Mutating a minibinder against a spider retrotransposon Pol polyprotein

This site asks a binder to cover a patch of leucine, isoleucine, methionine and phenylalanine side chains while accommodating the acidic and basic residues beside it. The target is the retrovirus-related Pol polyprotein from transposon TNT 1-94 of Araneoidea, possibly a single domain of it. Nothing here is measured: every structure and outcome is a computed prediction.

Target sequence: MEFRAHVDKLVGASNWSKWKRQAELLLCHHDVHELISGDRVCPVLAEDATPEVTVLYEKSRKSFMKDDSLAQLVLVGSMDDANVELTATCDSAKSIWEKLLSVYEQSSGQWLDRLMEQFFRSEKDGDDDVVTHIAKLQKNFSELNDELKRVAKITLPELLLMSRIMSTLPSEFFEFKSVWDQSLLRSGQSIS

Starting binder: MSEFEKLVSKEDAIALRELRAQLKKNIDNPEKARKILLRIIAYYILYDGLADDPEGKELIKQAQ

In silico complex, binder last:
């Protein structure tokens, strides 16, 4: 029933994105993805329901519970023991999914947030030479772009990297920075 | 609190903090995450001392 050929179980943030995609494909394959998306919810019986409505409700509820159990098996069967324990108090596929999102999707969001703060607010470390500083900015920019592409299909232009390098260079590079500024449409504008 | 938030107006710092919180809440919705990210990036470009260039201005335009 569970499909694990050549696929690692969820172990944490390090494989969250890959695991999430595979888990969603498996849920779609079993026609139960709408249980975690919220498109399908547990049926509720009206207080004044007729016997006919009550029979339909019971059938719908049993079908929902069967599909929810299958969705839970897909999710739990593809996790390591730590993640099974993390979700042990959850009573539905949706609650398991929401718990994993809160733990790992927030981690992905925090990583992207940190990458942005580092890139846009970085200053040269006084102990680094210029070559090391530029390499660190290039690495930060590359990681940031990879995450922005992955999450939202945003690509930052290379000129932002060059501008960031220029703005963080030491004062002995001021003549180079001045030539750069003159070429970038600063004519006629006040500088505060 | 980031160094950027210390260097901008109180109103902008609050708006940026809210956008960063919204990003974390909406990270798995590409359409919402894209809108939020473009607005965060626009704040950084506009107030962070980065040189204005045509591509930076285009990103700010996309955030609107």

The binder has 64 residues in four helices. Helix 3 lies along the target's Leu112, Met116, Phe120, Leu148, Ile154, Leu156 and Leu160, while Arg20 in helix 2 pairs with the target's Asp113 and Glu117. Each mutant is compared with the parent sequence, the best design up to that point.

The mutant L23A/P30S/R34V ranks far lower, and the model cannot place it with confidence. In the parent, the binder's Leu23 and Pro30 only graze the target, but Arg34 in helix 3 hydrogen-bonds to the backbone of the target's Ala152 and Lys153 and rests against Ile154. Valine is short and has no side-chain donor, though the blame cannot be divided among the three mutations.

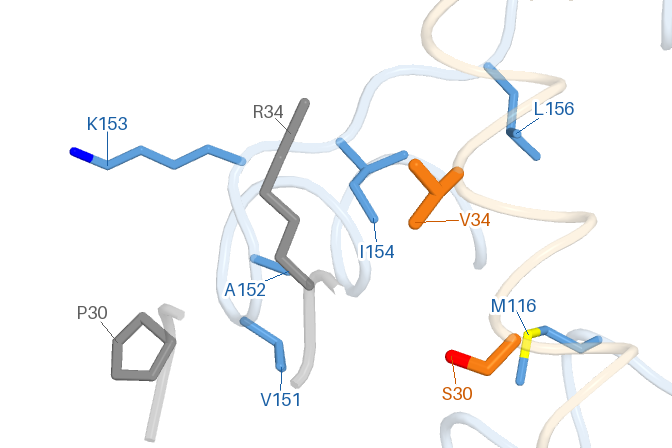
R34V and P30S, overlaid on the parent pose near the target's Val151 to Ile154, with old side chains gray, new ones orange and target residues blue. Throughout, dashed lines are the polar contacts of just the one model drawn; the text counts only contacts that most of the models share.

L7W/K24Y/E55K is expected to be a weaker binder. The binder's Trp7 leans on the target's Arg121, and Lys55 keeps the contact Glu55 had with the target's Pro157. In helix 2, Tyr24 replaces the salt bridge from Lys24 to the target's Asp113 with a hydrogen bond, and elsewhere the binder's Ile45 leaves the target's Leu160. Either loss could contribute.

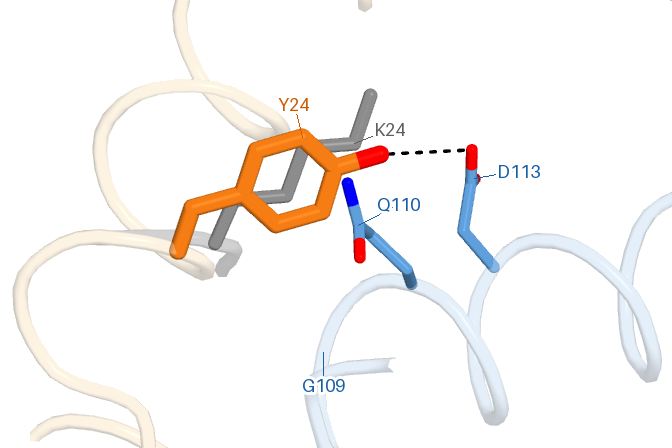
K24Y beside the target's Gly109, Gln110 and Asp113.

With R34L/L38M/D53M, predicted affinity decreases sharply and no reliable binding mode emerges. The binder's Arg34 again gives up its hydrogen-bonding group. Its Leu38, which lay against the target's Ile154, and Asp53, against Leu159, both become flexible methionines. No single cause can be picked out.

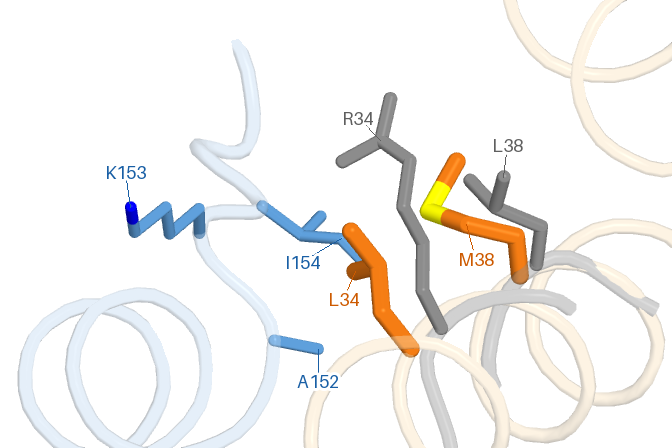
R34L and L38M, overlaid on the parent pose by the target's Ala152, Lys153 and Ile154.

L7I alone is far inferior by the score, with an uncertain placement. The binder's Leu7, in helix 1, only brushes the target's Arg121, so the contacts do not explain so large an effect from an isomeric side chain.

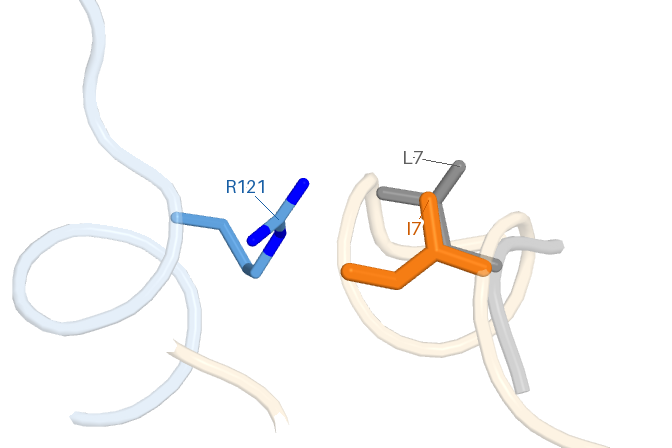
L7I, overlaid on the parent pose near the target's Arg121.

A33I/I41W/A51F is predicted to diminish binding greatly, leaving no dependable complex. The binder's Ala33 and Ala51 had little or no contact, whereas Ile41, midway along helix 3, sat against the target's Leu148 and Leu156. An indole may be too bulky there, but all three side chains grow at once.

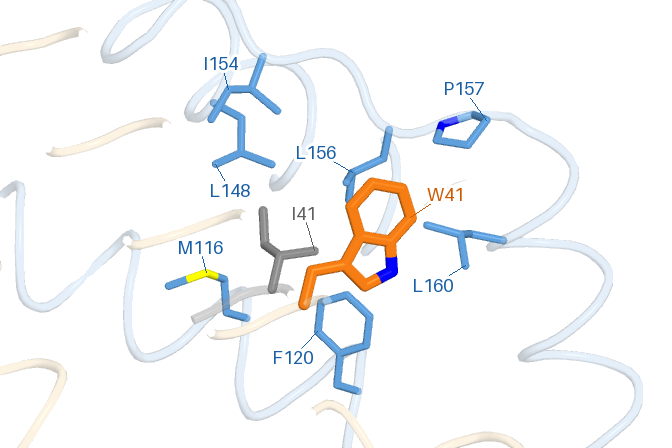
I41W, overlaid on the parent pose among the target's Phe120, Leu148, Ile154, Leu156 and Leu160.

S2L/Y44S/L50I ranks much lower and also lacks a trustworthy pose. Serine removes the ring with which the binder's Tyr44 covered the target's Phe120 and Arg121, plausibly the largest loss. The binder's Leu50, in a loop against the target's Leu160 and Ser163, changes shape too, and the peripheral Ser2 becomes hydrophobic.

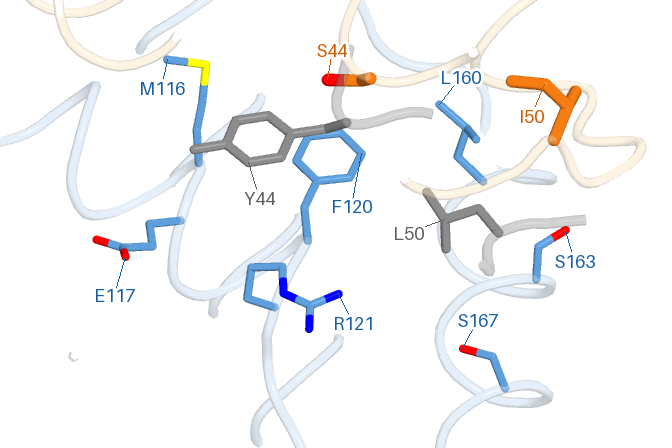
Y44S and L50I, overlaid on the parent pose near the target's Phe120, Arg121, Leu160 and Ser163.

For S2V/L37M/L50D, predicted affinity falls steeply and the docking is unresolved. The binder's Leu37 sat in helix 3 among the target's Leu112, Met116, Leu148 and Ile154. Methionine alters that fit, while the binder's Asp50 would bring a charge next to the target's Leu160. Either might be costly.

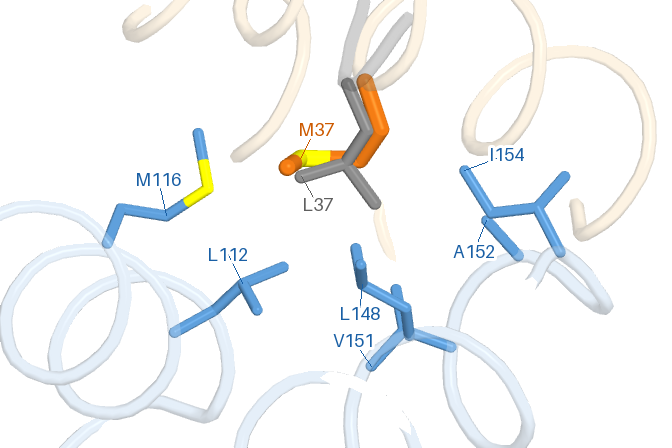
L37M with the target's Leu112, Met116, Leu148 and Ile154.

L37R is expected to be a much weaker binder, again without a credible pose. This mutation isolates the binder's Leu37, whose four target partners are all nonpolar. A long, charged arginine probably cannot be buried among them without paying heavily for lost water.

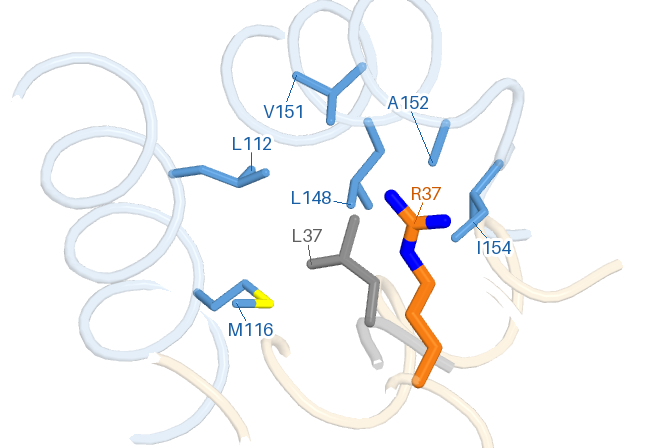
L37R, overlaid on the parent pose among the target's Leu112, Met116, Leu148 and Ile154.

D48N is predicted to boost binding and becomes the parent sequence. At the end of helix 3, the binder's Asp48 formed a salt bridge with the target's Arg121; Asn48 instead lies against the target's Phe120. The binder's Glu55 also reaches the target's Leu159, while its Ile27 and Leu37 lose contact with Gly109 and Met116, respectively. A neutral amide may sit more easily than a carboxylate beside an aromatic ring, enough to outweigh the ion pair.

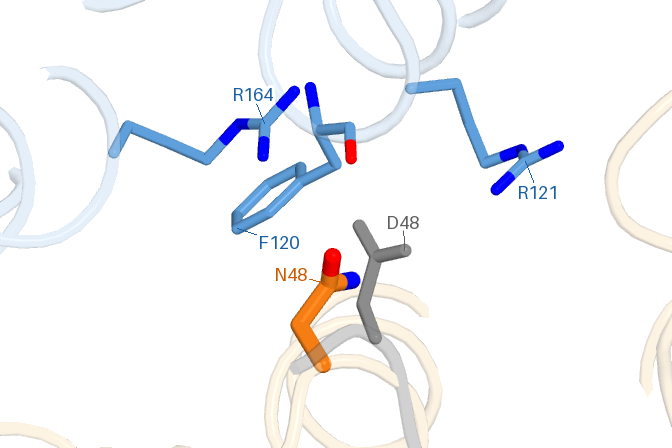
D48N with the target's Phe120, Arg121 and Arg164.

F4L, made on the new parent, ranks about level and is not kept. In helix 1, the binder's Leu4 retains a backbone hydrogen bond to the target's Glu117 but loses the contact Phe4 made with Arg121. The binder's Tyr44 and Asn48 now engage that arginine, which may compensate.

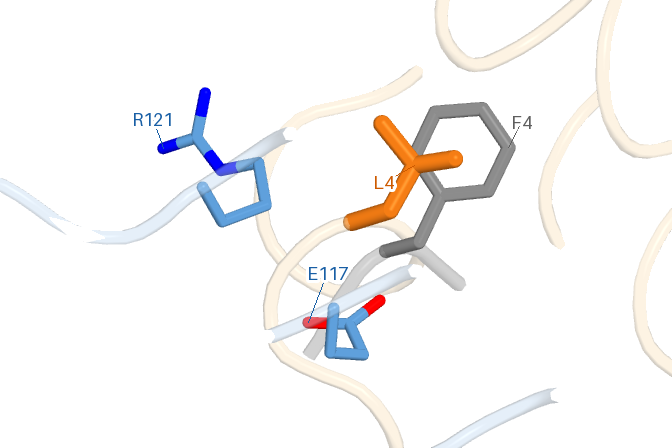
F4L near the target's Glu117 and Arg121.

L7I, now alongside Asn48, leaves predicted affinity essentially unchanged and is set aside. The binder's Leu7 rests on the target's Arg121 in this parent, and Ile7 only skims it. Since the same mutation was so damaging before, the starting pose may have been marginal, and the earlier collapses may overstate how much each position matters.

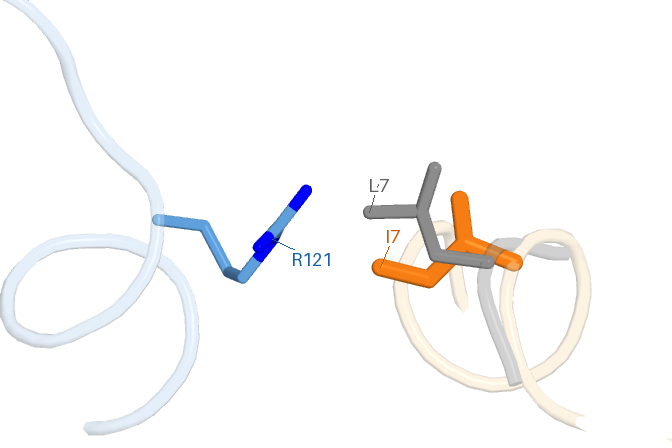
L7I beside the target's Arg121.

F4L/I45L/D53I ranks higher, and all three mutations pass into the parent sequence. The binder's Leu45 in helix 3 reaches the target's Leu160, where Ile45 had only a glancing contact with Phe120. In the following loop, Asp53 hardly met the target's Ser163, but Ile53 nestles against Leu159 and Leu184. The binder's Leu50 and Pro54 add contacts with the target's Ser163 and Ser187, respectively, and Leu4 keeps its backbone hydrogen bond. F4L alone was neutral, so the gain likely comes from wider nonpolar coverage at positions 45 and 53, whose shares are not separated.

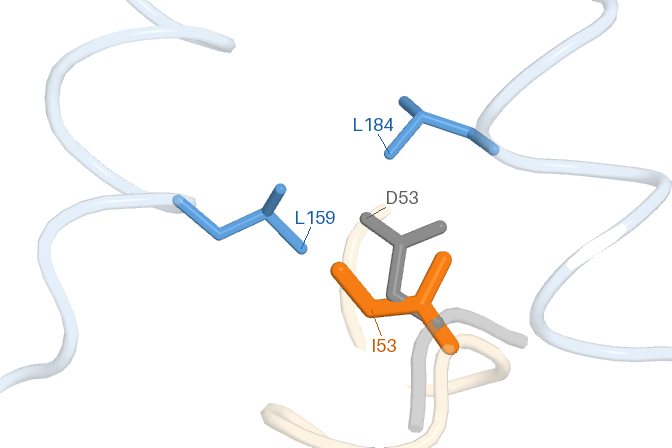
D53I by the target's Leu159 and Leu184, with the old binder overlaid on the new pose.

Y44E is expected to weaken binding greatly, and the binder shifts on the target. Its Tyr44 spanned the target's Met116, Glu117, Phe120 and Arg121 and hydrogen-bonded to Glu117. Glu44 still touches Phe120 but moves toward the target's Leu160 and Ser163 and pairs with Arg164. Meanwhile the binder's Arg20 loses its salt bridge to the target's Asp113 and approaches the like-charged Arg121. The broad phenol ring appears to hold the binder in register, which the new ion pair does not do.

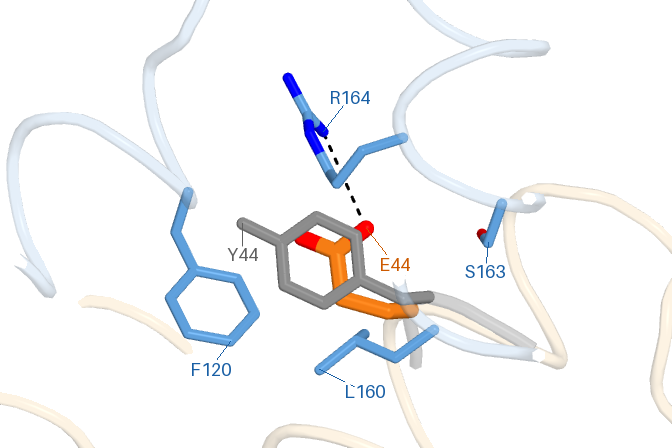
Y44E among the target's Phe120, Leu160, Ser163 and Arg164, with the old binder overlaid on the new pose.

L7Y/I27L/I53T is inferior by the score. The binder's Tyr7 gains contact with the target's Arg121, but Leu27, in the loop after helix 2, loosens the hold Ile27 had on the target's Ser108 and Val151. The smaller, more polar Thr53 leaves the target's Leu159 and scarcely reaches Leu184, and the binder's Leu50 and Pro54 lose their serine contacts. Thinner packing in both loops is a reasonable explanation.

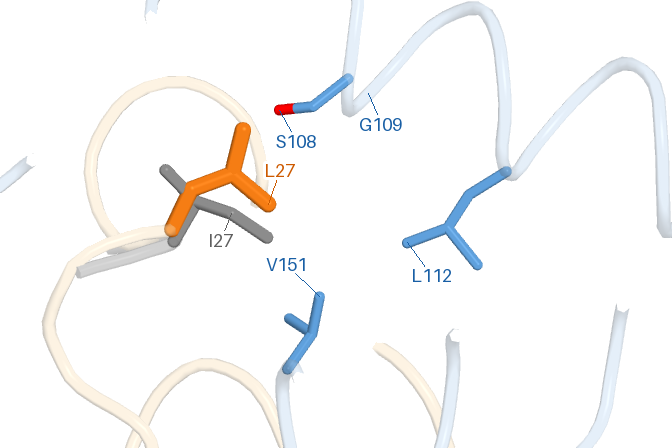
I27L near the target's Ser108, Gly109, Leu112 and Val151.

R34K makes little difference to predicted affinity, and the parent sequence stands. The binder's Lys34 loses the hydrogen bonds to the backbone of the target's Ala152 and Lys153 but still lies along Ala152 and Ile154. Those bonds therefore seem dispensable in this parent. A long, basic side chain may suffice, although valine and leucine were tried only with other mutations on the starting design.

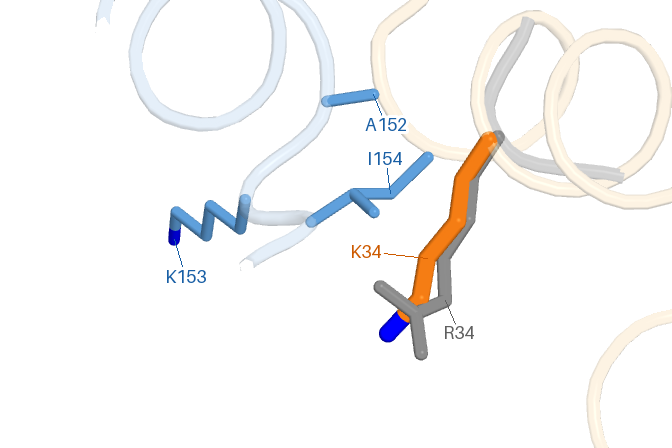
R34K beside the target's Ala152, Lys153 and Ile154.

The best design carries F4L/I45L/D48N/D53I. It ranks far above the start, and its interface is predicted with confidence.

Final binder: MSELEKLVSKEDAIALRELRAQLKKNIDNPEKARKILLRIIAYYLLYNGLADIPEGKELIKQAQ

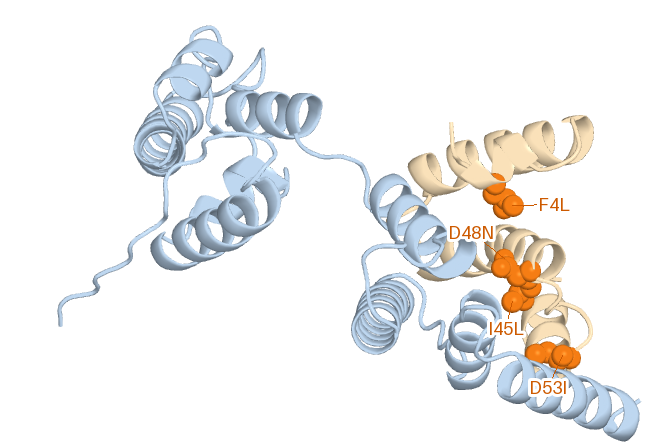
The final complex, with the target pale blue, the binder pale orange and side chains that differ from the start as orange spheres.

The predictions favor a binder whose helix 3 presents a nonpolar face: Leu37, Leu38, Ile40, Ile41 and Leu45 against the target's Leu112, Met116, Leu148, Ile154, Leu156 and Leu160. They favor tyrosine at binder position 44, over the target's Phe120 and hydrogen-bonded to Glu117, and neutral asparagine over aspartate at position 48. Less directly, they support isoleucine at binder positions 27 and 53, covering the target's Val151 at one end of the site and Leu159 and Leu184 at the other.

At the rim, the binder's Arg20 pairs with the target's Asp113 and Glu117, though it was never varied. Binder position 34 accepts arginine or lysine, and position 4 phenylalanine or leucine. The clearest things to avoid are arginine at position 37 and glutamate in place of Tyr44, with weaker evidence against a bulky ring at 41. In these models, a salt bridge is not worth having at the expense of nonpolar fit.